# Tuning a nanobody against Listeria Immunity protein 26

The target is Immunity protein 26 from Listeria, possibly a single domain of it.

Target sequence: MNIDKSKANIDLKKVFKVGSVFQIYLSDINKFAYGFVIKEDGPFNLIAYLNSFTSEALDKEKIHEYINLKKVCMVADSGLTGVLNGEWEKISEVNDRIFSEEEIGQLEYVHARNGGLLRPNEWTYKKIIGDPMSGVMDGETISLKEAKQINNPCGSPGQGWIEGFLTYIAEGKTVVDYLTRII

Starting nanobody, numbered sequentially along the chain: EVQLVESGGGLVQPGGSLRLSCAASGRTSSINVMAWFRQAPGQEREFVAGIQLYDGRTLYADSVRGRFTNSRDNSKNTLYLQMNSLRAEDTAVYYCAAHDGSFYGGEIFAYFMEYWGQGTLVTVSS

Backbone model:
Amino acid sequence: MNIDKSKANIDLKKVFKVGSVFQIYLSDINKFAYGFVIKEDGPFNLIAYLNSFTSEALDKEKIHEYINLKKVCMVADSGLTGVLNGEWEKISEVNDRIFSEEEIGQLEYVHARNGGLLRPNEWTYKKIIGDPMSGVMDGETISLKEAKQINNPCGSPGQGWIEGFLTYIAEGKTVVDYLTRII
Amino acid sequence: EVQLVESGGGLVQPGGSLRLSCAASGRTSSINVMAWFRQAPGQEREFVAGIQLYDGRTLYADSVRGRFTNSRDNSKNTLYLQMNSLRAEDTAVYYCAAHDGSFYGGEIFAYFMEYWGQGTLVTVSS
């Protein structure tokens, strides 16, 4: 299986720099959404996604205002495919560190697991703190009500999952609603 | 749209071998992680083996490590799962799945998969 290498000529360090801002077009609902890098390097690229969904692209000043206010609906470890295929466009860069190392270390992530055929209506929800890629078996078991307050998924979703979830949030749904839509 | 088609399932005795195939077609630029999951009656779907196509990294569930191996042929759109030393506990429907994100650490999550095959049945029985 080959990735289209002509699009991979982008210098990833310049694209995935803390403060890089990306515009995302959600074609299913004809709305613009935005994300920005809060942590780079190593095995994770944490991107925070703005809680803003508009029919017209926002100007940079409004986008930066929302970033400074931390008007965020999701933080996720996010793949590069949307940038590499040109569908996610880098549009600006903020110079300030918006999330401190301490704040990143306190971010909460949610995992959901179904009980299978023996318990098909039972779900177990876990909260993980600080690292979306840590072992989910060590996470704190939480109630459904608590789980619905956390919109940061464990793991490293790809472009399609992220765009689908942003569409869900634009419609007022939660990460848990999206995670459980398949299983 | 991406389509994933599994093949190669069947009936095999304990200790035997099978090779499963997953052929990907359509918009394959939307694939970076491919994985095998399996589901036995009364159990949740569980991860078996996966590969990150960008760099070739592989991951195996502990229950299959050393017995199952991913491989690729010169065809860039087909992934194989060689299953050796099969046990009754390996009986399940095996699914190929894919998404365009990445993985790190010890898990590939089913709920991130964007595309799923129809499944192929493996039965390990005397």
């Amino acid at each position: 299986m080959n990735i289209d290498k002509s699009k991979a000529n982008i210098d990833l360090k310049k694209v995935f720099k803390v403060g890089s801002v990306f515009q995302i077009y959600l074609s299913d609902i004809n709305k613009f959404a935005y994300g920005f890098v809060i942590k780079e390097d190593g095995p994770f690229n944490l991107i925070a996604y703005l809680n803003s969904f508009t029919s017209e692209a926002l100007d940079k000043e409004k986008i930066h205002e929302y970033i400074n206010l931390k008007k965020v609906c999701m933080v996720a470890d996010s793949g590069l495919t949307g940038v590499l295929n040109g569908e996610w466009e880098k549009i600006s860069e903020v110079n300030d560190r918006i999330f401190s190392e301490e704040e990143i270390g306190q971010l909460e992530y949610v995992h959901a697991r179904n009980g299978g055929l023996l318990r098909p209506n039972e779900w177990t929800y876990k909260k993980i703190i600080g690292d979306p890629m840590s072992g989910v078996m060590d996470g704190e078991t939480i109630s459904l009500k608590e789980a619905k307050q956390i919109n940061n998924p464990c793991g490293s979703p790809g472009q399609g999952w992220i765009e689908g979830f942003l569409t869900y949030i634009a419609e007022g749904k939660t990460v848990v609603d999206y995670l459980t839509r398949i299983i | 749209e991406v389509q994933l088609v599994e093949s190669g399932g069947g009936l095999v005795q304990p200790g035997g071998s099978l090779r499963l195939s997953c052929a990907a077609s359509g918009r394959t630029s939307s694939i970076n992680v491919m994985a095998w999951f399996r589901q036995a009656p009364g159990q949740e779907r569980e991860f078996v083996a996966g590969i990150q196509l960008y760099d070739g990294r592989t991951l195996y569930a502990d229950s299959v490590r050393g017995r199952f191996t991913n491989s690729r042929d010169n065809s860039k759109n087909t992934l194989y799962l060689q299953m050796n030393s099969l046990r009754a506990e390996d009986t399940a429907v095996y699914y190929c799945a894919a998404h365009d994100g990445s993985f790190y650490g010890g898990e590939i999550f089913a709920y991130f998969m964007e595309y799923w095959g129809q499944g192929t049945l493996v039965t390990v029985s005397s």

The structures and outcomes below are computed predictions, plausible but untested by experiment.

## 1. Y104E and Y111E

The first mutant puts Y104E and Y111E into the nanobody's CDR3 loop, and the predicted effect is negative. Two aromatic rings give way to acids, but neither this mutant nor the start can be placed reliably on the target, so contacts offer no explanation. The starting sequence remains the working design.

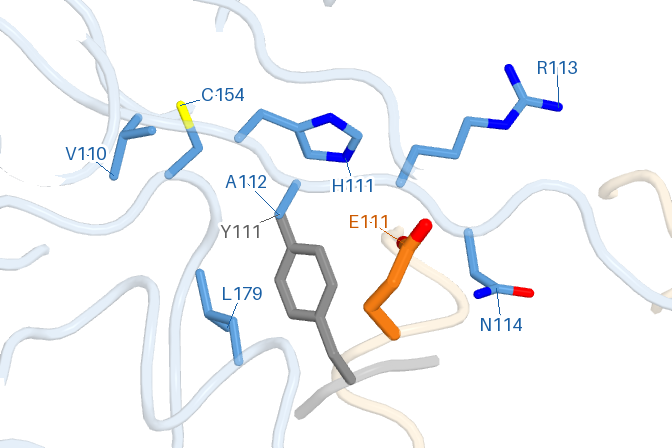
Y111E near target H111, C154 and L179, with the old side chain in gray, the new one in orange and target residues in blue. These views use one predicted model apiece and draw its polar contacts as dashes; some don't hold up in repeat predictions, and the text doesn't count them.

## 2. S102D and F103I

With S102D and F103I in CDR3, the nanobody is a poorer predicted binder. It gains an acid and loses a ring, but its placement is still too uncertain to say why that matters. Both mutations are dropped.

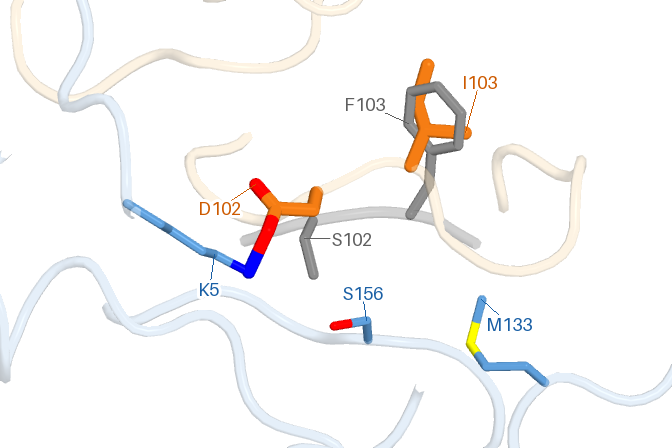
S102D and F103I with target K5, M133 and S156.

## 3. L53Y and F109L

Pairing L53Y in CDR2 with F109L in CDR3 is predicted to impair binding. One loop gains an aromatic ring and the other loses one, again without a dependable model of the contacts. The working design is unchanged.

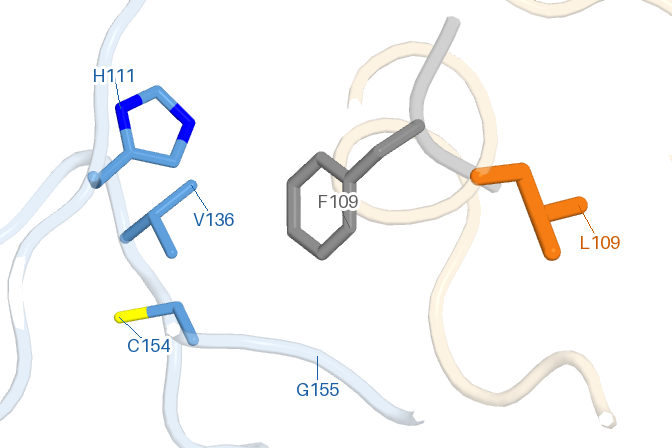
F109L beside target H111, V136, C154 and G155.

## 4. D100G

D100G, in CDR3, is predicted to improve binding. The nanobody now takes a credible position, with G100 grazing target G79, L80, T81 and G158. Glycine contributes little contact, so the benefit may come from removing aspartate's bulk or charge, or from letting the loop bend more freely. This mutant becomes the working design.

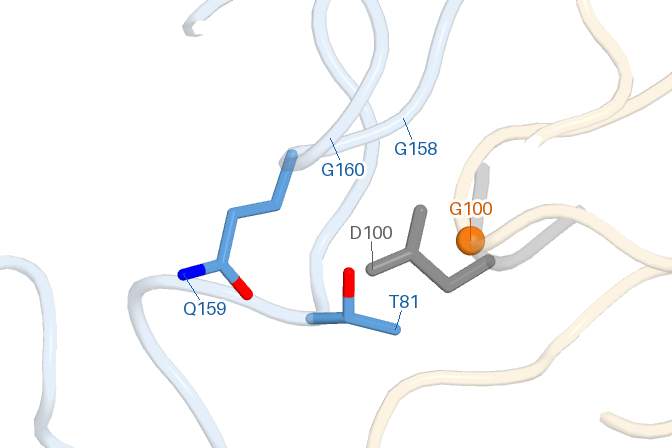
D100G with target T81, G158, Q159 and G160.

## 5. Y104R

The predicted effect of Y104R in CDR3 is positive. Tyrosine rests against target M133. Arginine keeps that contact, adds target F44 and forms salt bridges with target D41 and D77. Its long hydrocarbon stem and positive tip seem well matched to a patch that mixes greasy and acidic residues.

Elsewhere, the backbone of binder G100 gains a hydrogen bond to target T81, while binder S102 loses one to target S156 and binder W116 leaves target I183. Y104R is kept.

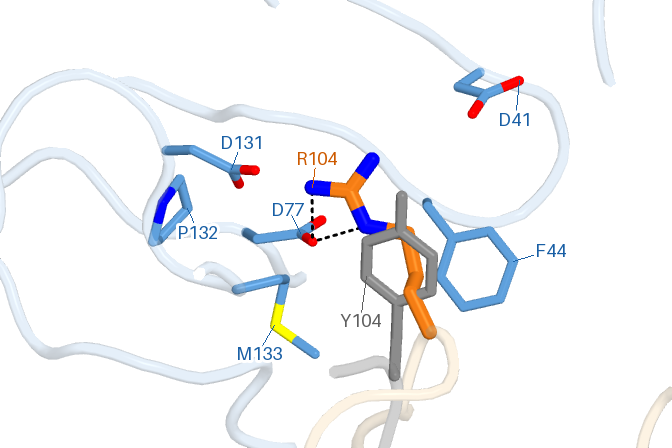
Y104R among target D41, F44, D77 and M133.

## 6. S29T and G100H

Combining S29T in CDR1 with G100H gives a poorer predicted binder. Binder position 29 only skims the target with either side chain. H100 loses the backbone hydrogen bond that glycine makes to target T81, although binder S102 regains its bond to target S156. A preference for a small residue at 100 would fit both this and D100G, but S29T could share the blame. Neither is retained.

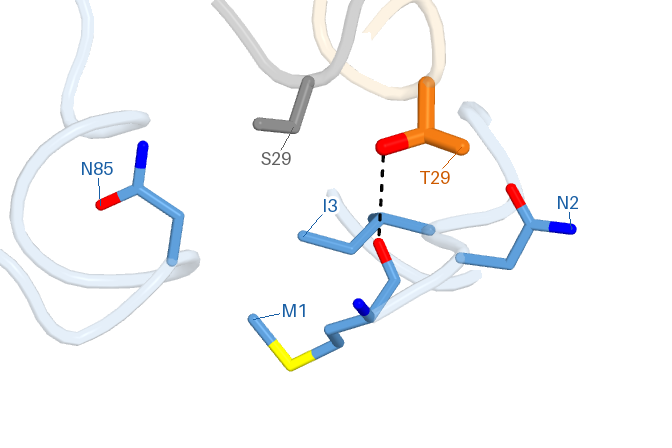
S29T near target M1, N2, I3 and N85.

## 7. S102Y and F112L

Together, the CDR3 mutations S102Y and F112L are predicted to improve binding. Y102 preserves serine's contact with target F44 and its backbone hydrogen bond to target S156, and now also lies against S156. L112 still covers target G155, S156, P157 and W161, giving up P153 and C154.

Next door, binder Y111 trades a hydrogen bond to target H111 for one to the C154 backbone and meets target A112, while binder E114 reaches target W161. The smaller leucine may make room for its neighbor, though neither mutation can be credited alone. Both join the working design.

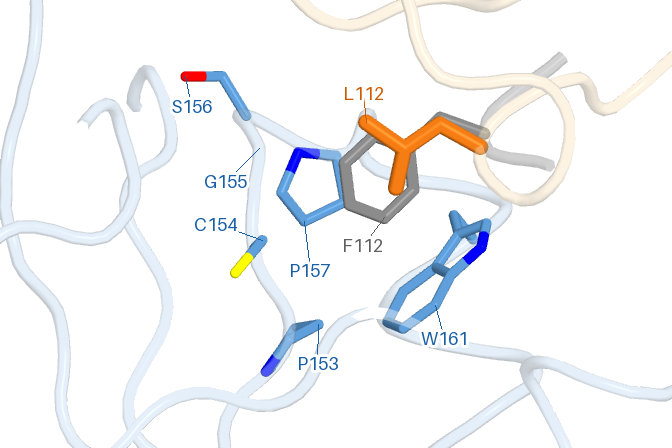
F112L against target P153 through P157 and W161.

## 8. E107W

E107W in CDR3 has a strongly negative predicted effect. Glutamate leans on target V136, whereas tryptophan finds no lasting partner, and binder Y111 loses touch with target A112. The bulky ring may fit poorly here and disturb the loop. E107 stays.

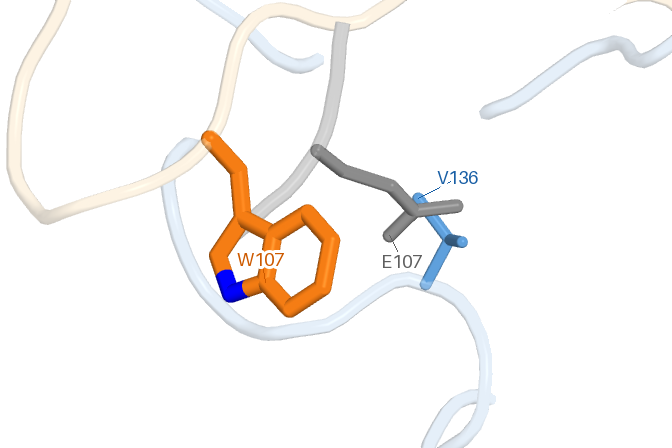
E107W and target V136.

## 9. R27D

Reversing a CDR1 charge with R27D produces a much poorer predicted binder. Arginine forms a salt bridge with target E87, and with aspartate the whole nanobody loses its reliable placement. Swapping attraction for repulsion between two acids is the likely cause. The working design keeps R27.

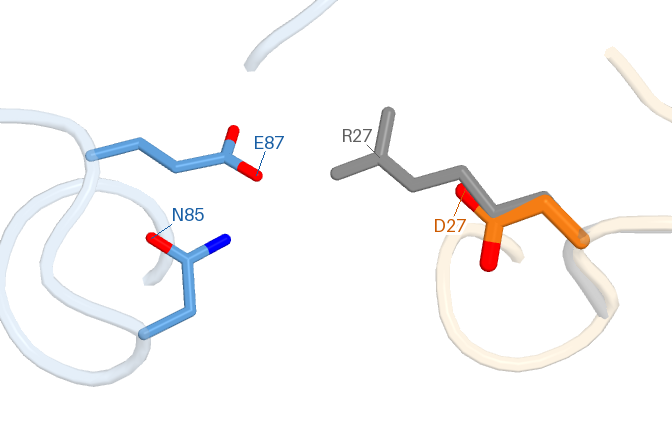
R27D near target N85 and E87, with the mutant overlaid on the working design's pose.

## 10. F109L

On its own, F109L leaves predicted binding about the same. Phenylalanine sits against target H111, V136, C154 and G155, while leucine loses V136 and only brushes the others. Binder N32 picks up a contact with target I3, which may compensate, or the ring may simply contribute little. The mutation is not adopted.

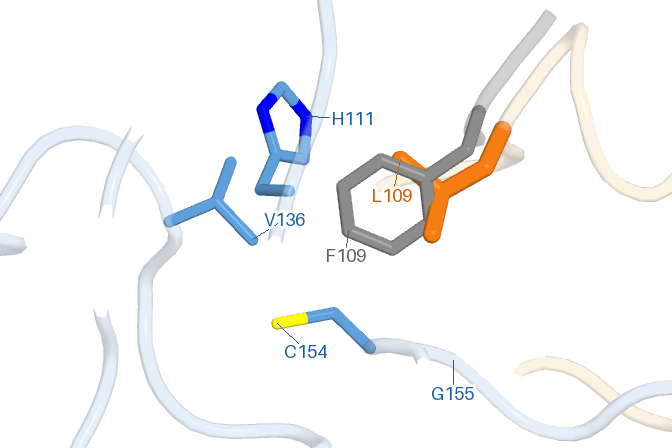
F109L with target H111, V136, C154 and G155.

## 11. S30T and L53S

S30T in CDR1 and L53S in CDR2 make a better predicted binder. Serine at 30 has no consistent partner, but threonine, with its extra methyl group, settles against target N85. Binder position 53 makes no stable contact before or after. The new contact is a plausible reason, although an indirect effect of L53S cannot be excluded. Both are carried forward.

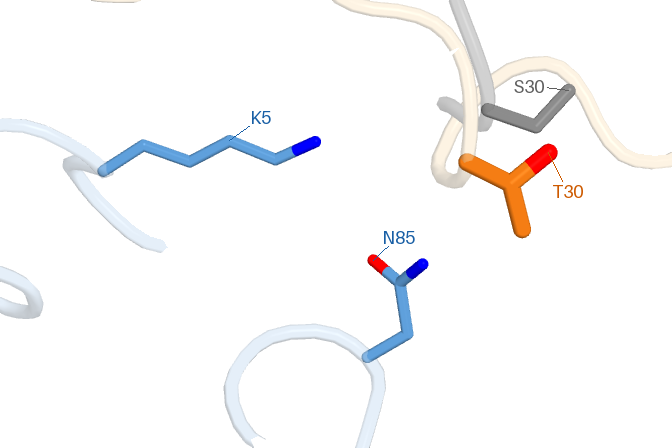
S30T beside target K5 and N85.

## 12. Y102R and Y111G

Y102R with Y111G is predicted to impair binding severely. R102 keeps tyrosine's contacts and adds a salt bridge to target D77, but binder R104 loses its own bridge to that acid. G111 retains a backbone hydrogen bond to target W161 while losing the packing against target H111 and L179 and the bond to the C154 backbone.

The nanobody shifts, and its T30 leaves target N85. New contacts, including a bridge from binder R104 to target D131, apparently cannot offset these losses. Both mutations are discarded.

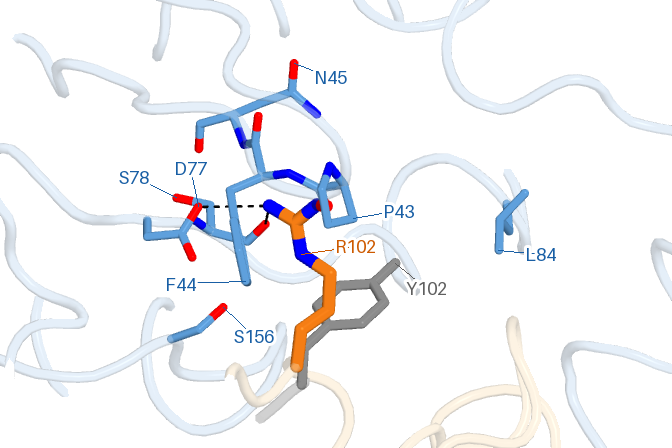
Y102R among target F44, D77 and S156.

## 13. F109I and L112G

The mutant carrying F109I and L112G is a far poorer predicted binder. Neither new residue holds on to the target, so their packing along target C154 to P157 and against H111, V136 and W161 disappears. The nanobody moves, breaking the backbone bond from its Y102 to target S156 and the salt bridge from its E44 to target R113.

Since F109L is tolerated, L112G is the likelier culprit, though isoleucine branches closer to the backbone than leucine and could also hurt. The working design stands.

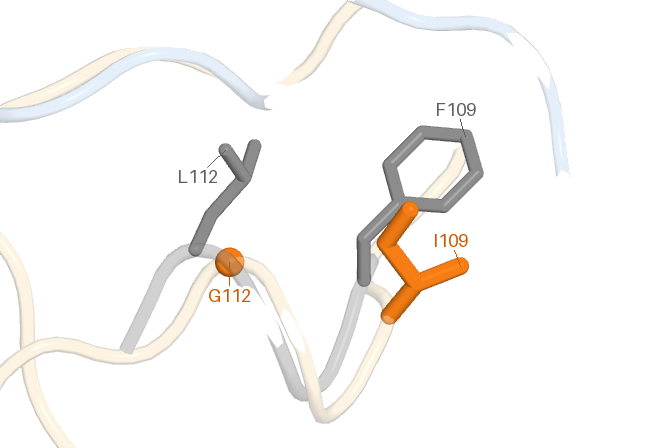
L112G and F109I, with the old binder overlaid on the new pose and no target residue near enough to draw.

## 14. S29M and L112H

For S29M plus L112H, the predicted effect is strongly negative. M29 presses on target N85, which serine only grazes, but binder T30 loses that contact. Of leucine's partners, H112 keeps only target G155. The nanobody repositions, its Y102 loses the backbone bond to target S156, and its F109 leaves target H111. Polar histidine may suit the target's P157 and W161 surface poorly, though its effect is not isolated. Neither mutation is kept.

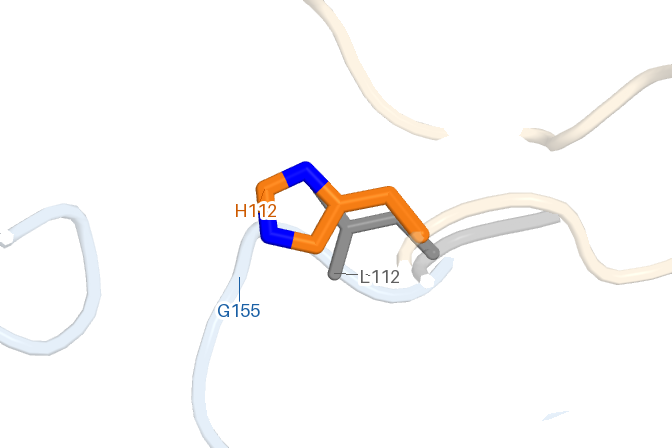
L112H near target G155, with the old binder overlaid on the new pose.

## 15. R104Y

Restoring the original tyrosine with R104Y is predicted to impair binding greatly. The ring still contacts target F44 and M133, but the salt bridges to target D41 and D77 vanish, and binder T30 slips off target N85. Because local packing survives, positive charge looks like arginine's main advantage. R104 remains.

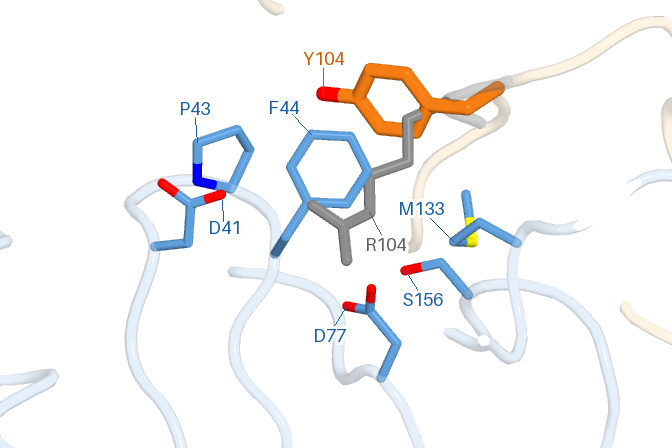
R104Y with target D41, F44, D77 and M133.

## 16. Y111F and L112I

Y111F and L112I yield a much poorer predicted binder. I112 touches the same target residues as leucine. F111 keeps target H111 and L179 and adds packing against A112 and C154, but without a hydroxyl it loses the hydrogen bond to the C154 backbone. The nanobody shifts, and its T30 parts from target N85. The missing bond, isoleucine's different shape or both could be responsible. Both mutations are set aside.

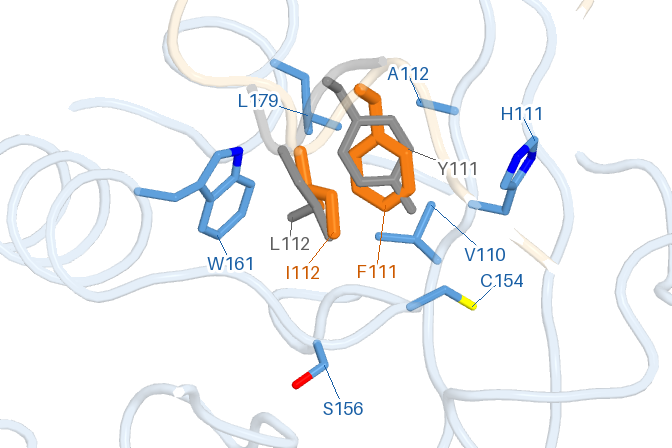
Y111F and L112I among target H111, A112, C154, S156, W161 and L179.

## What this target wants from a binder

The best design carries S30T, L53S, D100G, S102Y, Y104R and F112L. It is a far better predicted binder than the start, with a confidently modelled interface.

Its sequence: EVQLVESGGGLVQPGGSLRLSCAASGRTSTINVMAWFRQAPGQEREFVAGIQSYDGRTLYADSVRGRFTNSRDNSKNTLYLQMNSLRAEDTAVYYCAAHGGYFRGGEIFAYLMEYWGQGTLVTVSS

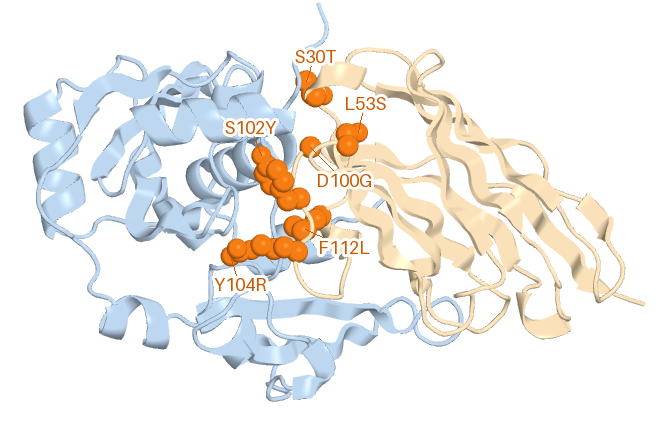
The whole complex, with the target in pale blue, the binder in pale orange and side chains that differ from the start as orange spheres.

The predictions favor an interface built around CDR3, with positive charges facing the target's acids. Binder R104 pairs with target D41 and D77, and R27 in CDR1 pairs with target E87. Single mutations support both arginines, as well as glycine over aspartate at binder position 100.

Paired mutations point, less directly, to a close fit along target C154 to W161. Binder Y111 supplies a ring for target H111 and L179 and a hydroxyl for the C154 backbone. Binder L112 covers target P157 and W161, and Y102 rests on target F44 while bonding backbone to backbone with S156. Around this core, binder T30 and Y54 meet target N85 and P43, and framework Q39 and E44 engage target L117 and R113.

The predictions argue against removing either arginine or putting tryptophan at 107. Every mutant that replaces Y111 or L112 also fares worse, even with similar side chains, whereas position 109 tolerates leucine.